A phenylalanine sits among the helices of our target, an anti-anti-sigma factor from Methanoregula, with leucine, isoleucine and methionine side chains nearby. We approach this oily patch with a nanobody. Nothing here is measured in a lab: every structure and every outcome comes from computation.

Here is the target: MALEVSRDNETIIIVIPSRFDANNAPDSEKEIKTLLAGKPAKVVLDFSATDYIASAGLRVLLVVTRDQMKAGGKVALAGIRPQVLKVFEMAGFTSIFTICANRDEAIRKIS

And the starting nanobody: DVQLQASGGGSVQAGGSLRLSCVASQNVEDILLVGWYRQVPGSQRERVALIFYPKISYAGSVEGRFTISRDNAKNSIYLQMNNLKPEDSAVYYCRAVDDGDYWGQGTQVTVSS

Predicted starting complex, target first:
């Protein structure tokens, strides 16, 4: 299933599905890499519809964030629900991502 | 697949220093994320320090006292721990995230007052 992608001005918004795990993370990684083409971008990963994330999904977020940091781009994560945020906290990754309450805040943060 | 071997733990008095080492089976520069975590019995494992290039992140309780580094020639990740406190006593685990999530076997650090 293809990721939902939209734009707000120069910011690319990618909607993360309700479950983000080993079943869809590899294909999602390929789609995101193709979309960004190794170029610097302003990217919002929107988790407002996401109920579940597993280690394979977290790995994709690390890869996308690292690639954009190296390219000179910016990545923000938006709308993470409390139960999903707990997975980030347990993994120890909250300090390495830019986490915002909602899409609008994320867009402003990385503008 | 990444294999990690941790060492360098021991007993030290408060105010002392230790240097932990973690040897990886592949080049540490190529690994997506590397770090050190610690755990006391009955508690969950907590982040101490991470390298997520170009970012380095520390737990607030160790910032200014601990330094994470890597030596690509030796495929090693280090944790220099200065001004150690009794609350730093724990089993320290190195971690690597690449195609999977890999952990070292742990090394005990004991700080006596």

Numbering is sequential along each chain, with no antibody scheme. Each variant mutates the current lead, the best design so far.

## Leu33 to tryptophan

With tryptophan in place of Leu33, the target is predicted to be engaged far worse than by the starting design. This CDR1 leucine rests against target Leu62 and Phe93. With tryptophan, no reliable binding arrangement emerges, perhaps because its large ring cannot fit.

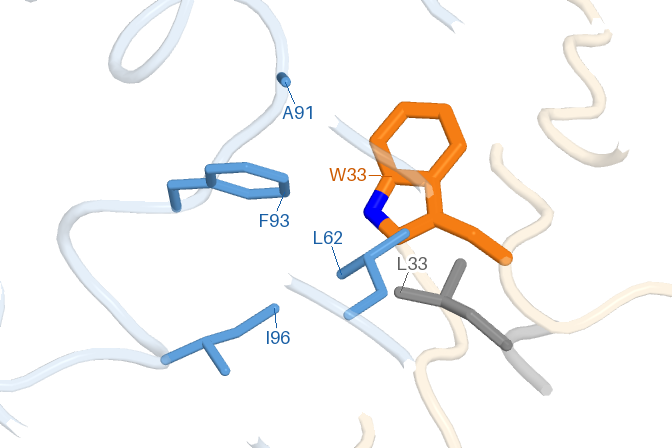
Tryptophan in place of Leu33 near target Leu62 and Phe93, with the old side chain gray, the new one orange and target residues blue. These views use one predicted model apiece and draw its polar contacts as dashes; the text follows the consensus of the predictions, so the two can differ.

## Phe52 to leucine

If we introduce leucine in place of Phe52, in CDR2, the computed verdict is improved binding. Both side chains touch target Leu62, Thr65, Arg66, Met69 and Ile96, but the smaller leucine may let its neighbors settle closer. Binder Leu50 now meets target Ile96, binder Arg47 meets target Ser95, and binder Tyr37 moves its hydrogen bond from the target's Ala91 backbone to Gly92. This becomes the current lead.

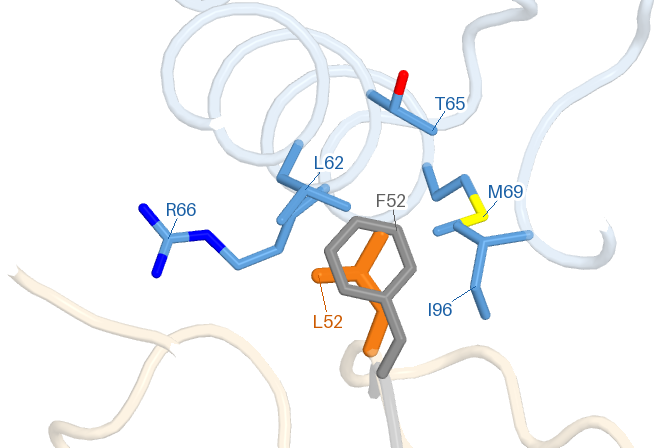
Leucine in place of Phe52, with target Leu62, Thr65, Arg66, Met69 and Ile96.

## Leu52 to valine

Give the binder valine in place of Leu52, and it is expected to bind much less strongly. Valine only grazes target Ser95 and Ile96, and the nanobody shifts, pulling its Leu33 off target Leu62 and Phe93. Valine seems too short for this pocket.

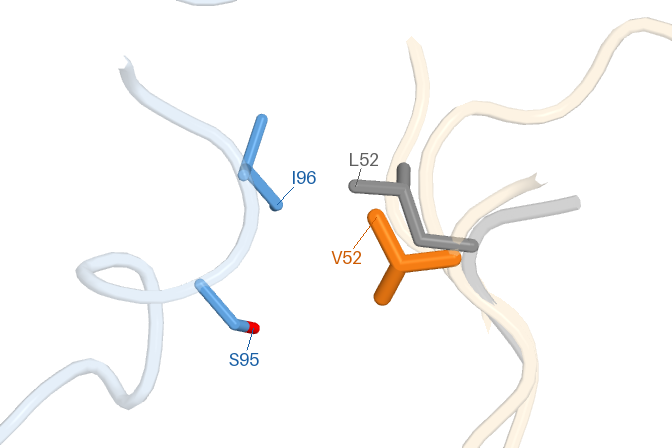
Valine in place of Leu52, designs overlaid, with target Ser95 and Ile96.

## Val97 to isoleucine

We try isoleucine in place of Val97, in CDR3, and modelled binding holds about steady. Isoleucine presses against target Leu62 and Phe93, which valine only brushes. But binder Arg95 loses Phe93, so the changes may cancel. We keep valine.

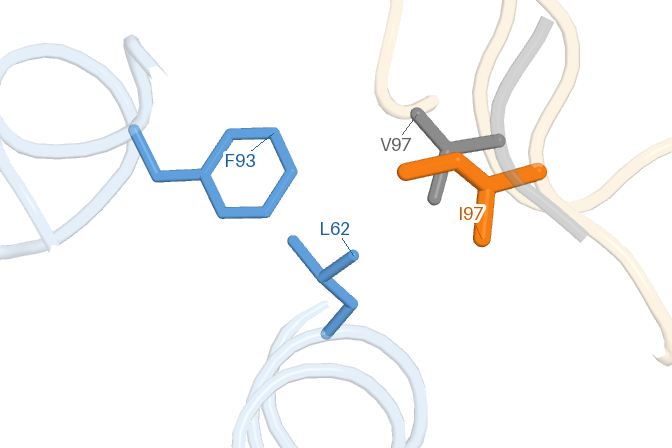
Isoleucine in place of Val97, with target Leu62 and Phe93.

## Leu33 to lysine

As long as it carries lysine in place of Leu33, the binder is predicted to fall far behind the current lead. Leucine's contacts with target Leu62 and Phe93 give way to no dependable placement at all. Burying a charge against these hydrocarbon side chains is probably too costly.

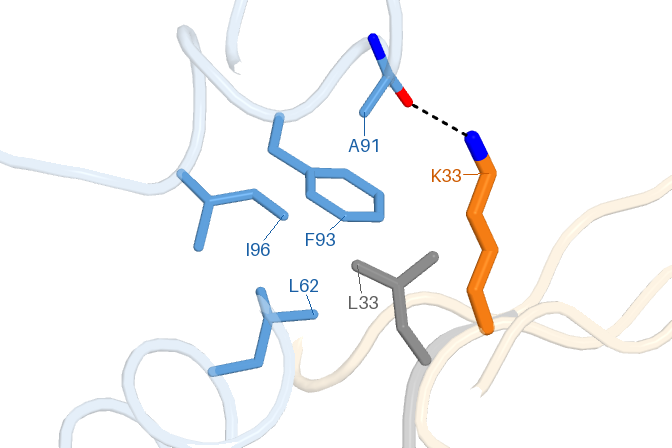
Lysine in place of Leu33, near target Leu62 and Phe93.

## Asp98 to proline

With proline in place of Asp98, predicted engagement is much poorer. The backbone hydrogen bond to target Arg59 survives, and binder Leu32 gains contact with that arginine, while binder Leu52 loses target Thr65. These small changes hardly explain the drop. Proline may strain CDR3, or the negative charge near Arg59 may be missed.

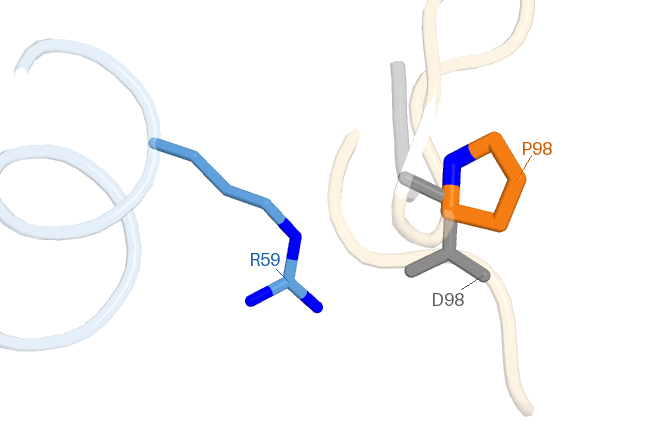
Proline in place of Asp98, with target Arg59.

## Lys55 to threonine

If we introduce threonine in place of Lys55, the computed verdict is little change. This CDR2 lysine lies against target Met69 and Ile96 and hydrogen-bonds to the backbone of Ser95 and Ile96. Threonine keeps only faint contact, but binder Asp99 forms a salt bridge with target Arg59, possibly compensating. Lysine stays.

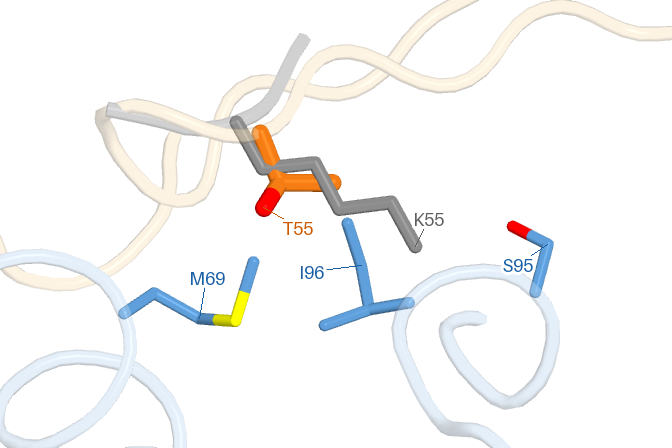
Threonine in place of Lys55, with target Met69, Ser95 and Ile96.

## Leu50 to alanine

Put alanine in place of Leu50, and the binder is expected to hold the target far less strongly. This CDR2 leucine covers target Phe93 and Ile96, whereas alanine scarcely reaches Ile96, probably leaving a gap. Binder Tyr37 and Ser57 also lose their hydrogen bonds to target Gly92 and Ser95, respectively.

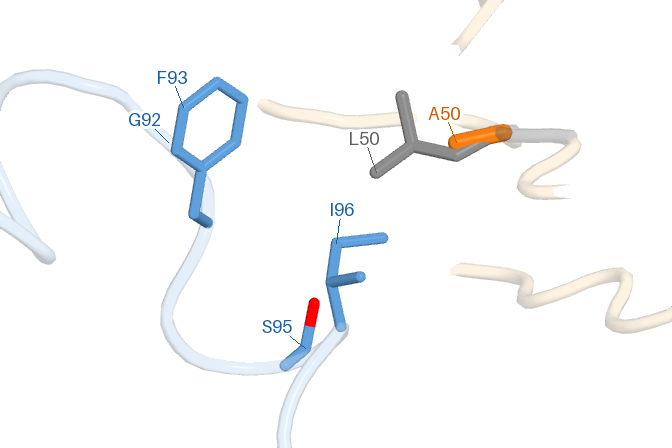
Alanine in place of Leu50, with target Gly92, Phe93, Ser95 and Ile96.

## Pro54 to glycine

We try glycine in place of Pro54, and modelled binding drops sharply. Proline leans on target Met69 and Lys70, while the glycine variant finds no convincing position on the target. Glycine frees the backbone, which may leave CDR2 too loose to present its hydrophobic side chains.

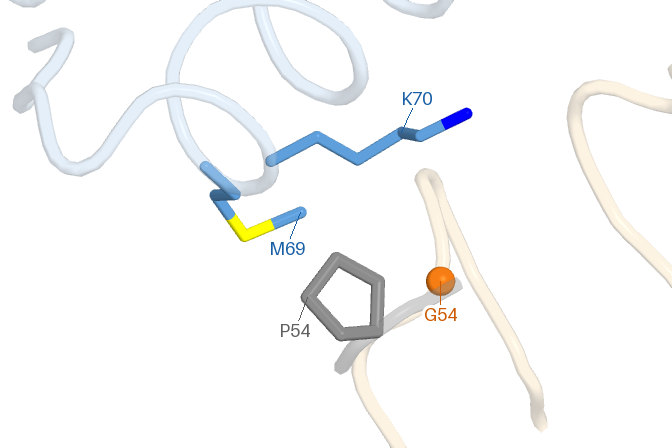
Glycine in place of Pro54, designs overlaid, with target Met69 and Lys70.

## Lys55 to glycine

Carrying glycine in place of Lys55, the binder is predicted to trail the current lead by a wide margin. Only a faint touch on target Met69 remains. Threonine also gives up lysine's hydrogen bonds without this penalty, so loop flexibility is the likelier cause.

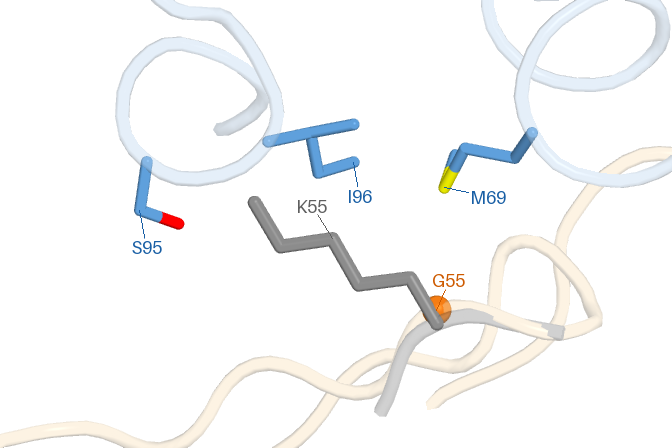
Glycine in place of Lys55, with target Met69, Ser95 and Ile96.

## Leu52 to aspartate

With aspartate in place of Leu52, the target is predicted to be engaged far worse. Leucine nestles among target Leu62, Met69 and Ile96, but aspartate yields no trustworthy complex. Even with target Arg66 nearby, stripping water from a carboxylate in this pocket probably costs too much.

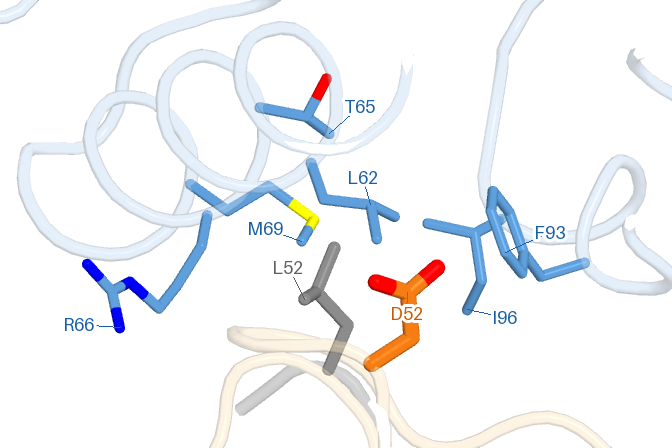
Aspartate in place of Leu52, designs overlaid, near target Leu62, Arg66, Met69 and Ile96.

## Leu50 to threonine

If we introduce threonine in place of Leu50, the computed verdict is severely impaired binding. Threonine loses target Phe93 and only skims Ile96, and binder Leu33 comes away from target Leu62 and Phe93. A short, polar side chain apparently cannot support this hydrophobic cluster.

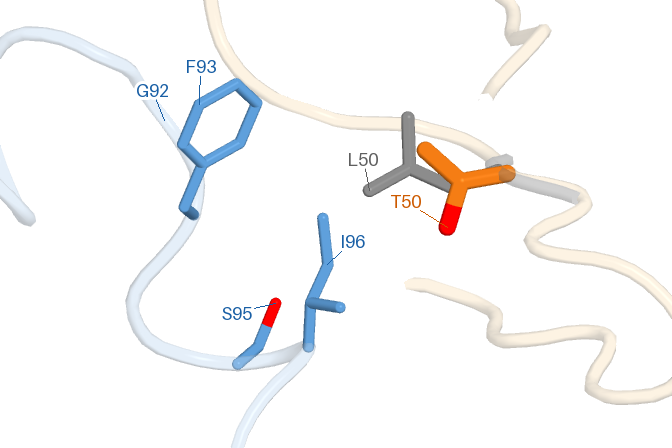
Threonine in place of Leu50, with target Phe93 and Ile96.

## Lys55 to tyrosine

Give the binder tyrosine in place of Lys55, and it should bind much less strongly, by prediction. Tyrosine keeps contact with target Met69 and Ile96 and the hydrogen bond to Ser95, but loses the one to Ile96. Binder Tyr37, Arg47 and Leu52 each give up a contact, suggesting that the ring nudges the interface out of alignment.

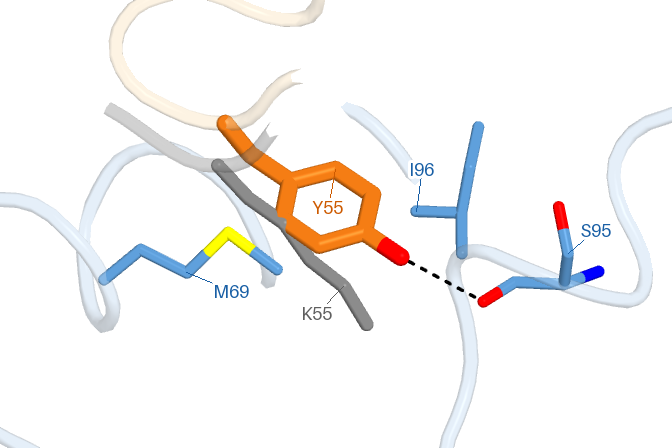
Tyrosine in place of Lys55, with target Met69, Ser95 and Ile96.

## Leu32 to valine

We try valine in place of Leu32, in CDR1, and modelled binding drops. Valine still touches target Leu62 and Val63 but no longer reaches Arg66, and binder Tyr37 loses its hydrogen bond to target Gly92. Leucine's extra length appears useful.

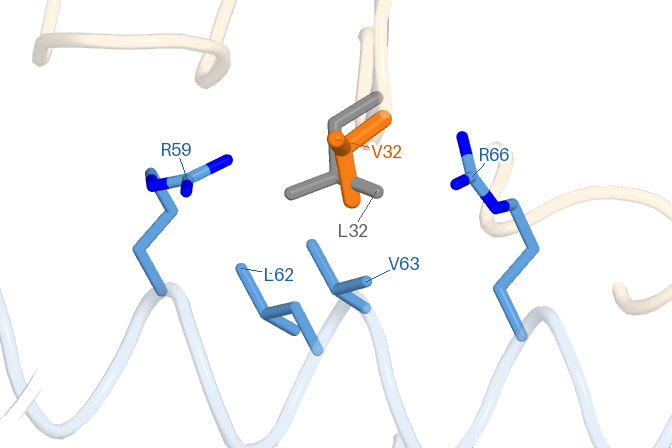
Valine in place of Leu32, with target Leu62, Val63 and Arg66.

## Leu50 to tyrosine

As long as it has tyrosine in place of Leu50, the binder is predicted to fall well short of the current lead. Tyrosine retains target Ile96 but loses Phe93, and binder Leu33 trades target Leu62 and Phe93 for Ile96. Together with alanine and threonine, this suggests a space closely fitted to leucine.

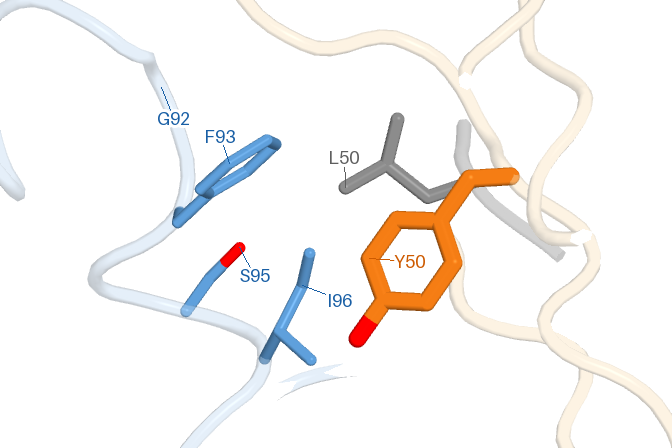
Tyrosine in place of Leu50, with target Phe93 and Ile96.

## Pro54 to lysine

With lysine in place of Pro54, the target is predicted to be engaged better. Yet lysine gives up proline's contacts with target Met69 and Lys70 and makes no lasting ones. Binder Tyr37 returns to the target's Ala91 backbone, and binder Arg47 moves from target Ser95 to Gly92. Similar shifts bring no gain in the Val97 variant, so contacts leave this unexplained. Perhaps lysine relaxes the loop without making it as floppy as glycine does. This becomes the current lead.

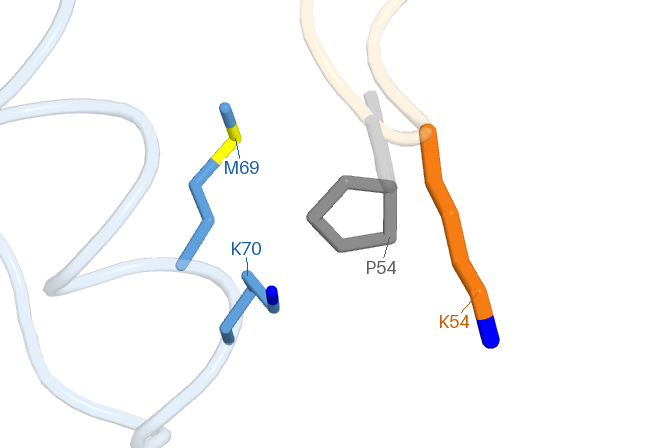
Lysine in place of Pro54, with target Met69 and Lys70.

## Tyr53 to asparagine

If we introduce asparagine in place of Tyr53, the computed verdict is a large loss of binding. The CDR2 tyrosine spans target Arg66, Met69 and Lys70, while asparagine reaches only Met69. A broad ring probably suits the long hydrocarbon stems of these side chains.

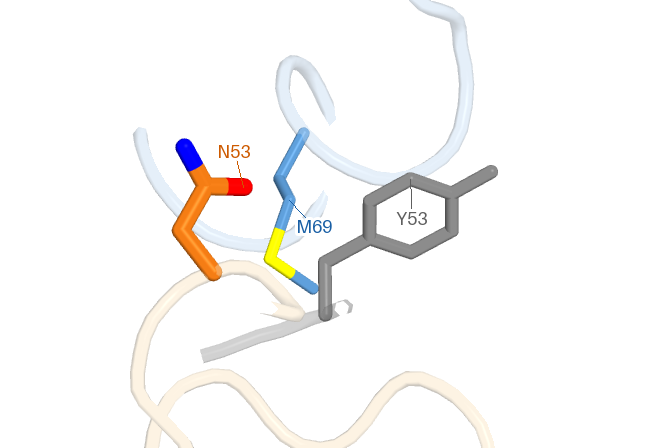
Asparagine in place of Tyr53, designs overlaid, with target Met69.

## What this target wants

The best design has leucine in place of Phe52 and lysine in place of Pro54, and is predicted to bind far better than the start.

Its sequence: DVQLQASGGGSVQAGGSLRLSCVASQNVEDILLVGWYRQVPGSQRERVALILYKKISYAGSVEGRFTISRDNAKNSIYLQMNNLKPEDSAVYYCRAVDDGDYWGQGTQVTVSS

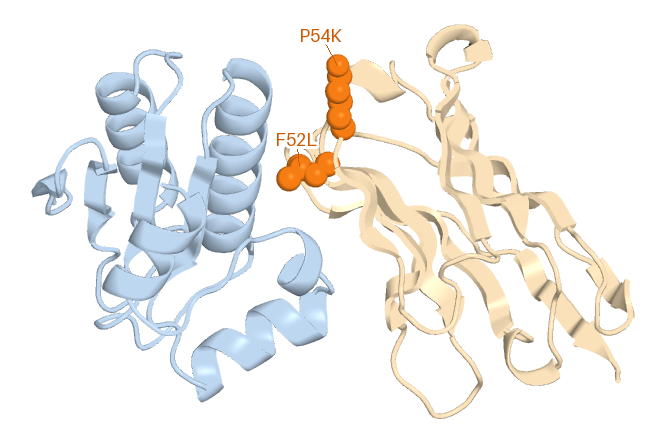
The final complex, target pale blue and binder pale orange, with the mutated side chains as orange spheres.

The predictions favor closely fitted hydrophobic side chains over target Leu62, Phe93 and Ile96. Binder positions 32, 33, 50 and 52 carry this core, and leucine does best among the residues tried at each. Binder Tyr53 extends the coverage to target Arg66, Met69 and Lys70.

Around that core, the favored design has binder Tyr37, Arg47 and Arg95 hydrogen-bonding to the target backbone at Ala91 and Gly92, and binder Ser57 to target Ser95, though none of these is mutated here. Binder Asp98 meets target Arg59 through its own backbone. Binder position 54 does best as lysine, while 55 accepts lysine or threonine.

The predictions argue against shortening the core leucines or Tyr53, burying charge at binder positions 33 or 52, and placing large rings at 33, 50, 52 or 55. They also disfavor glycine at 54 or 55 and proline at 98.